The target was a FAM102A-like protein from Bilateria.

Target sequence: MKKKRFKFQVNFSLEELSSVPFVNGIIFSKVRLLDGGGFSDISTREEVNNHRVKWNTKFCFHCKMSANASTGILDPCMCRVSVRK

Starting antibody Fv, numbered sequentially along each chain: VH: EVQLQESGPSLVKPSQTLSLTCSVTGDSDDVLEVSWIRKFPGNKLEYMGYIDTKGDTEYHPSLKSRISITRDTSKNQYYLQLNSVTTEDTATYYCARRGLDYWGQGTSVTVSS VL: DIVLTQSPATLSVTPGDSVSLSCRASQSVGSFLHWYQQKSHESPRLLIKYASRLESGIPSRFSGSGSGTDFTLSINSVETEDFGMYFCQQQYSEVSTFGGGTKLEIK

All structures and effects on binding described here came from computational prediction, not laboratory measurement.

## Variant 1

VH Arg98Gln changed CDR-H3 of the starting design, which had no reliable pose from which to read contacts. The prediction was a gain in affinity, and this variant became the template, the design on which further mutations were made. Gln98 packed against target Gly37. Removing a positive charge may have eased the approach to a surface rich in lysine and arginine.

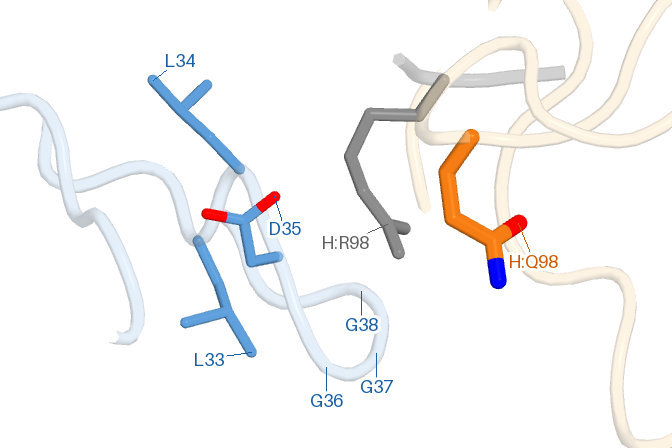
VH Arg98Gln beside target Leu33 to Gly38, with the old side chain gray, the new one orange and target residues blue. These views use one predicted model apiece and draw its polar contacts as dashes; some don't hold up in repeat predictions, and the text doesn't count them.

## Variant 2

VL Tyr50Ile replaced a CDR-L2 tyrosine that hydrogen-bonded to target Asp35 and packed against Asp35 and Met78. In predicted binding, this was a step backward from the template. Ile50 kept only the Met78 contact, suggesting that the tyrosine's reach and hydroxyl mattered at Asp35.

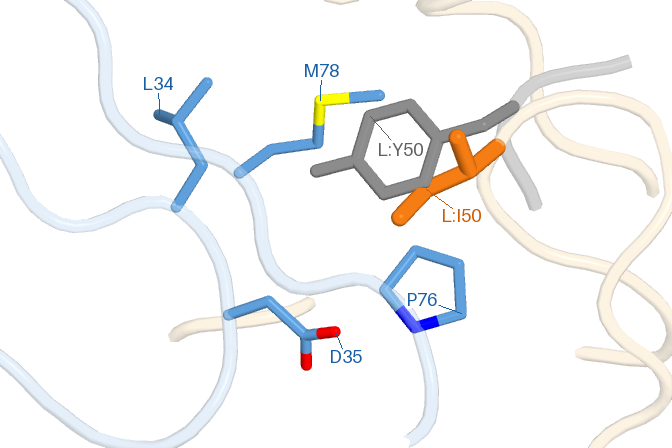
VL Tyr50Ile with target Leu34, Asp35, Pro76 and Met78.

## Variant 3

VL Phe32Glu altered a CDR-L1 residue that only grazed target Leu34. The computed result was a large setback, with no dependable pose. So slight a contact did not explain the loss, though a carboxylate may have been poorly tolerated beside a hydrophobic patch.

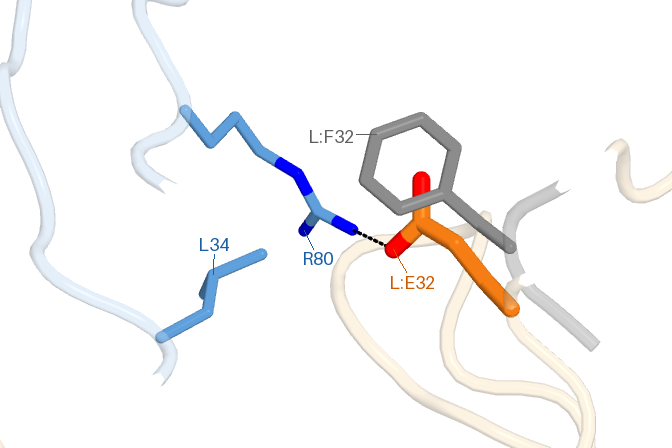
VL Phe32Glu with target Leu34 and Arg80.

## Variant 4

VL Gln91Tyr changed a CDR-L3 residue that packed on target Leu34 and hydrogen-bonded through its backbone to Arg80. The variant was predicted to bind about as tightly as the template, which stayed in place. Tyr91 kept both contacts and added a hydrogen bond to target Arg32, perhaps offset by VL Ser93 losing its backbone bond to Arg80.

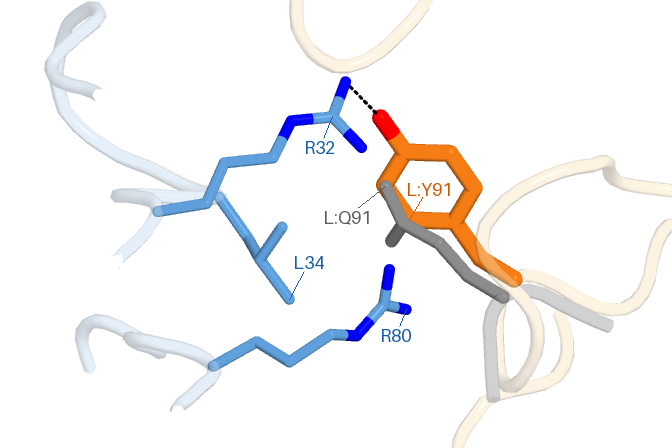
VL Gln91Tyr with target Arg32, Leu34 and Arg80.

## Variant 5

VH Thr53Trp was paired with VL Arg53Val. The CDR-H2 threonine had packed on target Gly38, while the CDR-L2 arginine had formed a salt bridge with Asp35 and both packed and hydrogen-bonded at Pro76. The prediction showed no real difference, and neither mutation was kept. Trp53 lay against target Phe39 and Ser40, bonding to the latter's backbone, and Val53 retained the Pro76 packing. New contacts may have balanced the lost salt bridges, including that from VH Asp52 to target Lys30.

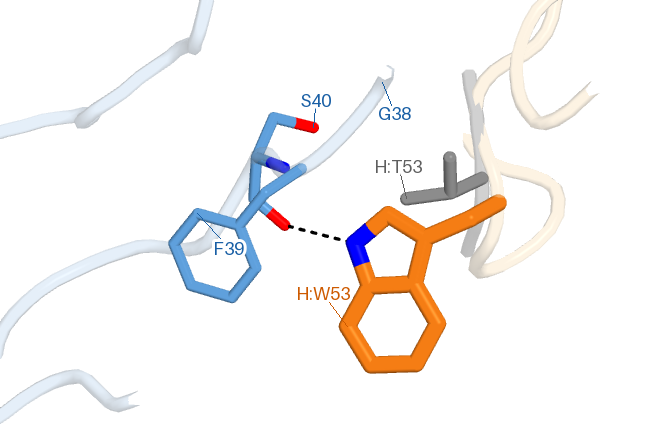
VH Thr53Trp with target Gly38, Phe39 and Ser40.

## Variant 6

VL Tyr92Phe removed the hydroxyl from a CDR-L3 residue whose backbone hydrogen-bonded to target Arg80. Modelled binding neither gained nor lost, and the template stood. Phe92 made the same bond, so the hydroxyl appeared dispensable.

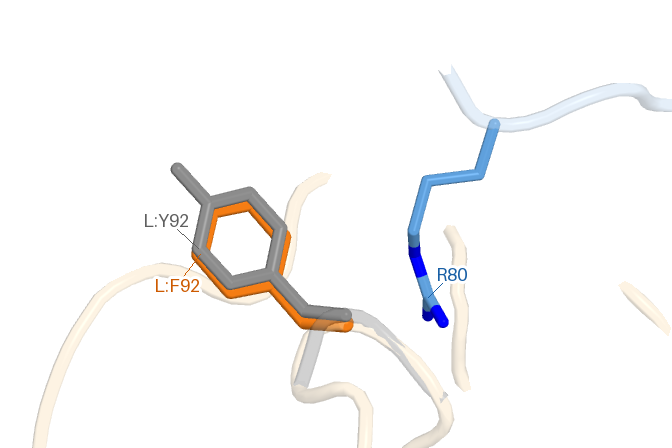
VL Tyr92Phe with target Arg80.

## Variant 7

VH Tyr50Lys replaced a CDR-H2 tyrosine that hydrogen-bonded to target Lys30 and packed on Arg32. It amounted to a severe predicted setback, leaving no convincing pose. Lysine probably brought repulsion to two basic residues that a neutral ring had suited.

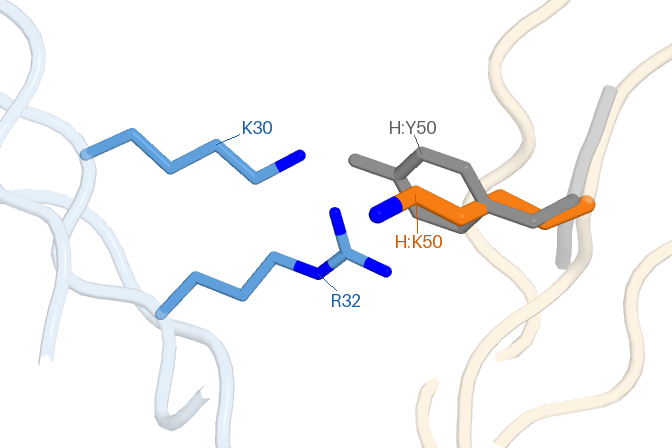
VH Tyr50Lys, overlaid on the template's pose, with target Lys30 and Arg32.

## Variant 8

VH Thr53Lys was combined with VL Glu94Leu. The threonine had rested on target Gly38, and the CDR-L3 glutamate had formed salt bridges with Arg32, Arg80 and Arg84. The pair gave a far looser predicted binder, without a reliable pose. Stripping the arginine cluster of a counter-charge was a plausible cause, but the added lysine could also have contributed.

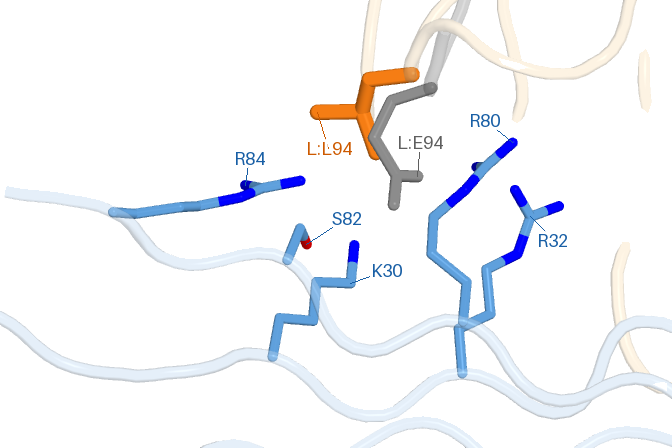
VL Glu94Leu, overlaid on the template's pose, with target Arg32, Arg80 and Arg84.

## Variant 9

VH Leu32Tyr changed a CDR-H1 residue that packed on target Gly37 and Gly38. The model indicated a gain in affinity, and this became the template. Tyr32 itself made no persistent target contact, but VH Gln98 now packed on target Leu34 and hydrogen-bonded to the backbones of Leu33 and Gly37. The benefit was probably indirect, through better seating of CDR-H3.

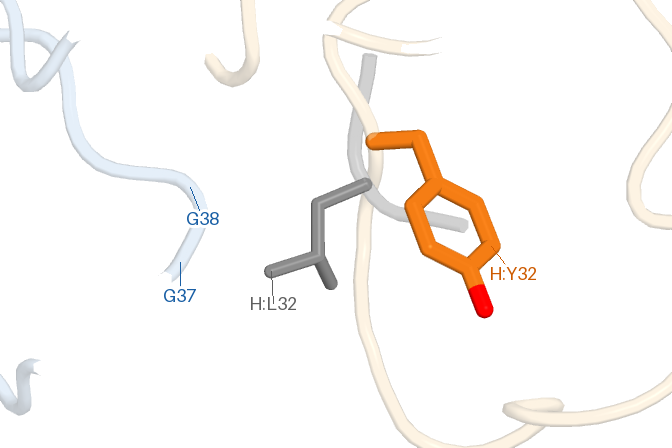
VH Leu32Tyr with target Gly37 and Gly38.

## Variant 10

VL Ser93Leu enlarged a CDR-L3 residue whose backbone hydrogen-bonded to target Arg80. Predicted binding fell below that of the template. The bond survived, but VH Asp52 lost its packing on target Ser40, and VH Gln98 its contacts with Leu33 and Leu34. The bulkier side chain may have shifted the whole fit.

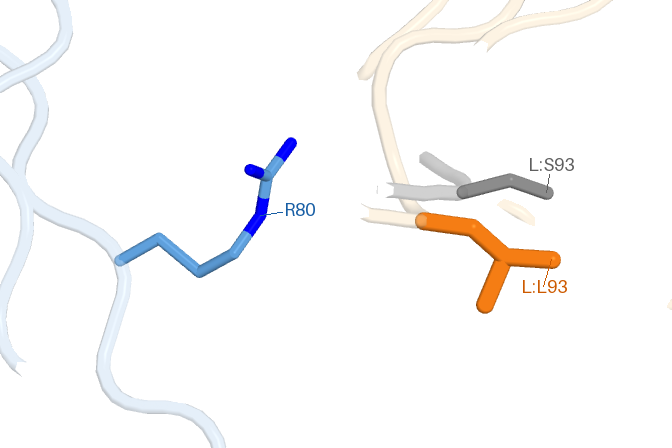
VL Ser93Leu with target Arg80.

## Variant 11

VL Lys49Trp replaced a framework lysine that formed a salt bridge with target Asp35. The outcome was a large computed setback, and no pose could be trusted. Tryptophan removed a complementary charge and may also have crowded the neighboring loop.

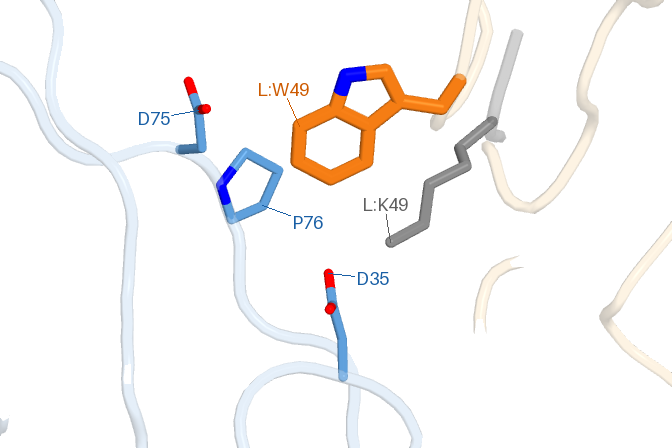
VL Lys49Trp with target Asp35, Asp75 and Pro76.

## Variant 12

VH Tyr50Lys was tried with VH Gln98His. In this template the tyrosine packed on and hydrogen-bonded to target Arg32, while the glutamine touched Leu34 and bonded to the Leu33 and Gly37 backbones. The variant was expected to bind far more loosely and had no clear pose. Tyr50Lys alone had done similar damage, so the histidine could not be judged.

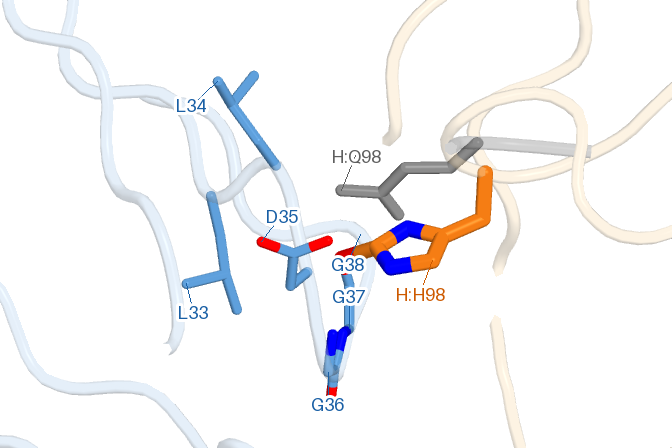
VH Gln98His with target Leu33 to Gly38.

## Variant 13

VH Tyr50Trp put a larger aromatic residue in place of the tyrosine engaging target Arg32. The prediction was a loss in affinity. Trp50 still packed on Arg32 but lacked the hydrogen bond, and VH Asp52 and Thr53 lost their packing on target Ser40 and Gly38. Both the hydroxyl and the smaller ring seemed to matter.

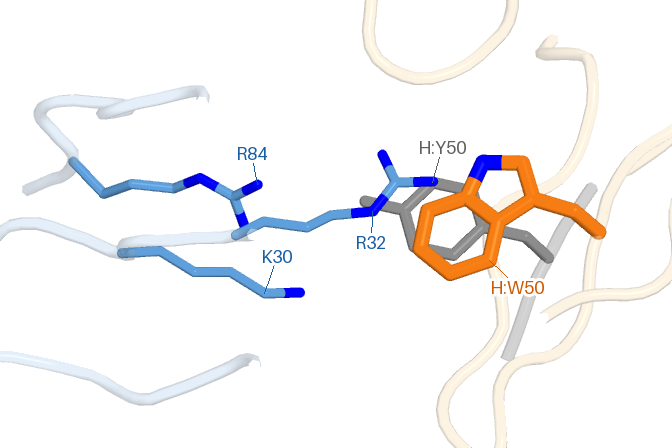
VH Tyr50Trp with target Lys30, Arg32 and Arg84.

## Variant 14

VH Lys54Leu was joined by VL Arg53Val. The CDR-H2 lysine had packed on target Ser40 and formed a salt bridge with Asp41, and the arginine now only packed on Pro76. In predicted binding, this was a large improvement, and the variant became the template.

Leu54 packed on target Ser40 and Asp41, Val53 on Asp75 and Pro76, and VH Asp56 gained a salt bridge with target Lys30. Shedding two positive charges while keeping the packing may have suited this basic target, despite lost salt bridges to Asp41 and Asp35. Neither mutation was tested alone, so the credit belonged to the pair.

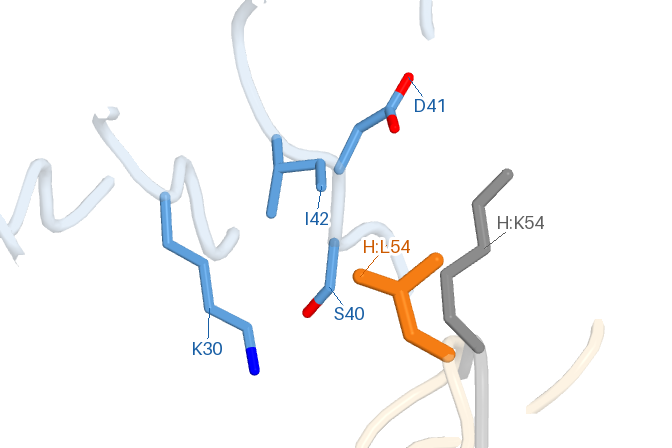
VH Lys54Leu with target Lys30, Ser40, Asp41 and Ile42.

## Variant 15

VH Glu33Val and VH Asp52Trp replaced two acidic residues. The CDR-H1 glutamate had formed a salt bridge with target Arg32, and the CDR-H2 aspartate had paired with Lys30 and packed on Ser40. Together they caused a major predicted setback, with no credible pose. Losing both counter-charges was a likely reason, though their shares could not be separated.

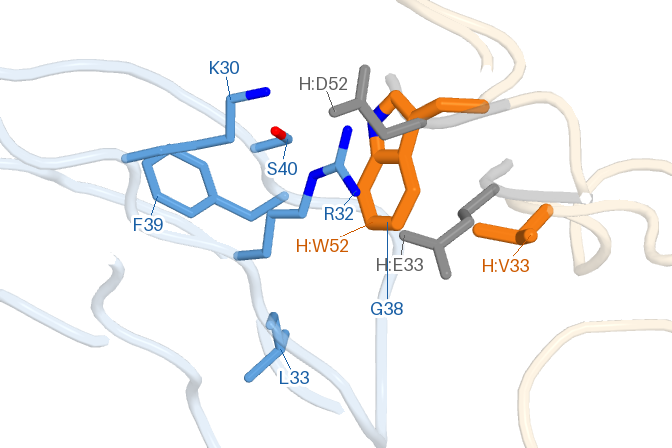
VH Glu33Val and Asp52Trp with target Lys30, Arg32 and Ser40.

## Variant 16

VH Tyr50Gln accompanied VH Thr53Val. The tyrosine had engaged target Arg32, and the threonine had packed on Gly38 and hydrogen-bonded to the Ser40 backbone. The result was modelled as a much looser binder than the template. Gln50 scarcely reached Arg32, Val53 packed on Phe39 and Ser40 without the hydrogen bond, and VH Gln98 lost target Gly37. Losing the tyrosine fitted earlier results, but either mutation could have contributed.

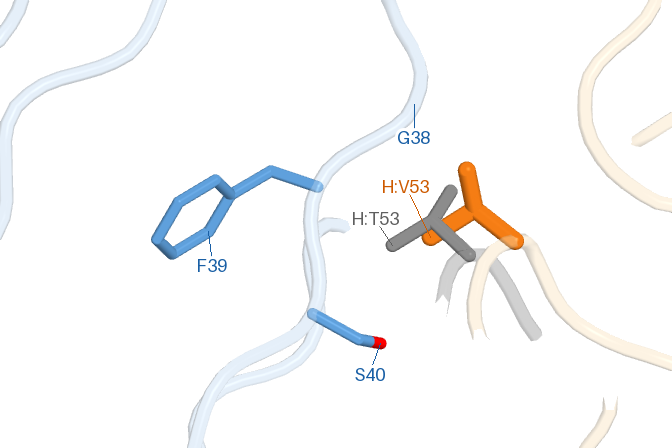
VH Thr53Val with target Gly38, Phe39 and Ser40.

## Variant 17

VL Tyr50Glu replaced the tyrosine that hydrogen-bonded to target Asp35 and now packed on Asp35, Pro76 and Met78. A loss in affinity was predicted. Glu50 kept the Pro76 and Met78 contacts but brought a negative charge close to Asp35, and VL Lys49 lost the salt bridge it had by then formed with target Asp75. Added acid evidently did not suit this part of the target.

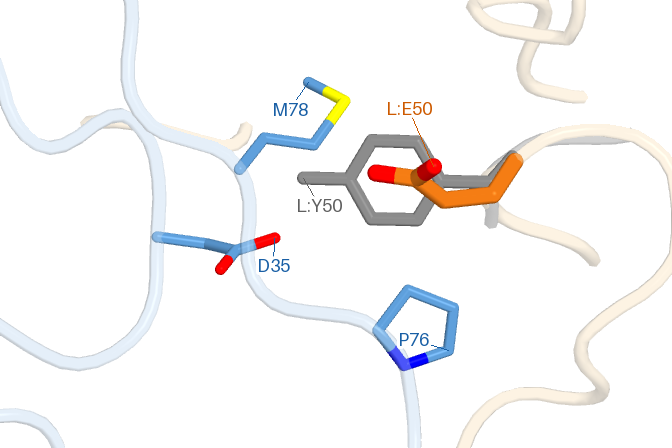
VL Tyr50Glu with target Asp35, Pro76 and Met78.

## Variant 18

VH Asp56Ser was combined with VL Tyr50Arg. The CDR-H2 aspartate had formed a salt bridge with target Lys30, and the tyrosine had spanned Asp35, Pro76 and Met78. Computed binding took a large step backward. Ser56 hardly met Lys30, while Arg50 formed a salt bridge with Asp35, bonded to the Pro76 backbone and packed on Met78. These contacts apparently could not offset the lost tyrosine ring and the broken pairs at Lys30 and between VL Lys49 and target Asp75, though neither mutation was isolated.

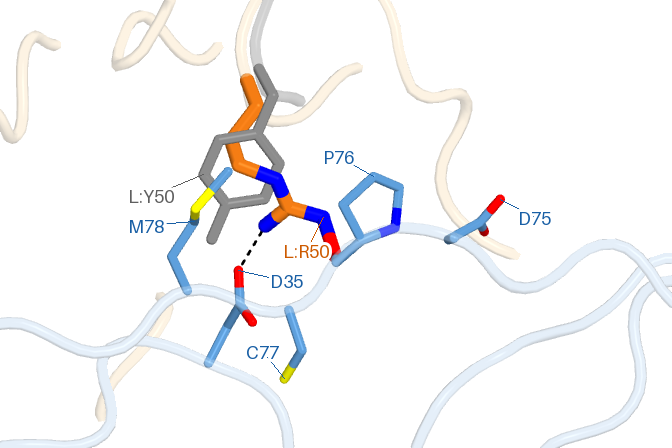
VL Tyr50Arg with target Asp35, Asp75, Pro76 and Met78.

## The resulting design

Variant 14 was the best overall, carrying VH Leu32Tyr, Lys54Leu and Arg98Gln with VL Arg53Val. It had a confidently modelled interface and was predicted to bind far better than the starting design.

Final sequence: VH: EVQLQESGPSLVKPSQTLSLTCSVTGDSDDVYEVSWIRKFPGNKLEYMGYIDTLGDTEYHPSLKSRISITRDTSKNQYYLQLNSVTTEDTATYYCARQGLDYWGQGTSVTVSS VL: DIVLTQSPATLSVTPGDSVSLSCRASQSVGSFLHWYQQKSHESPRLLIKYASVLESGIPSRFSGSGSGTDFTLSINSVETEDFGMYFCQQQYSEVSTFGGGTKLEIK

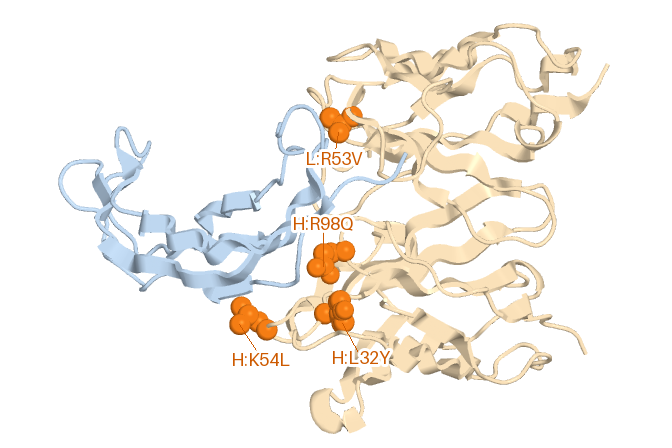
The final complex, with the target pale blue, the binder pale orange and side chains differing from the start as orange spheres.

The predictions favored acidic partners for the target's basic strands: VH Glu33 at Arg32, VH Asp52 and Asp56 at Lys30, and VL Glu94 among Arg32, Arg80 and Arg84. Every variant removing one of these fared far worse, although always alongside another mutation. Tyrosine was preferred at both VH 50, against target Arg32, and VL 50, across Asp35, Pro76 and Met78, probably because it combined packing with a hydrogen bond.

Elsewhere, the models favored glutamine at VH 98 beside target Gly37, tyrosine at VH 32, and the aliphatic pair of VH Leu54 and VL Val53. VL 91 to 93 held target Arg80 through their backbones, tolerating tyrosine at 91 and phenylalanine at 92, while leucine at 93 was disfavored. The predictions argued against positive charge facing target Lys30 and Arg32, glutamate at VL 32 or 50, and tryptophan in place of VL Lys49, whose charge suited the target's acidic loop residues Asp35 and Asp75.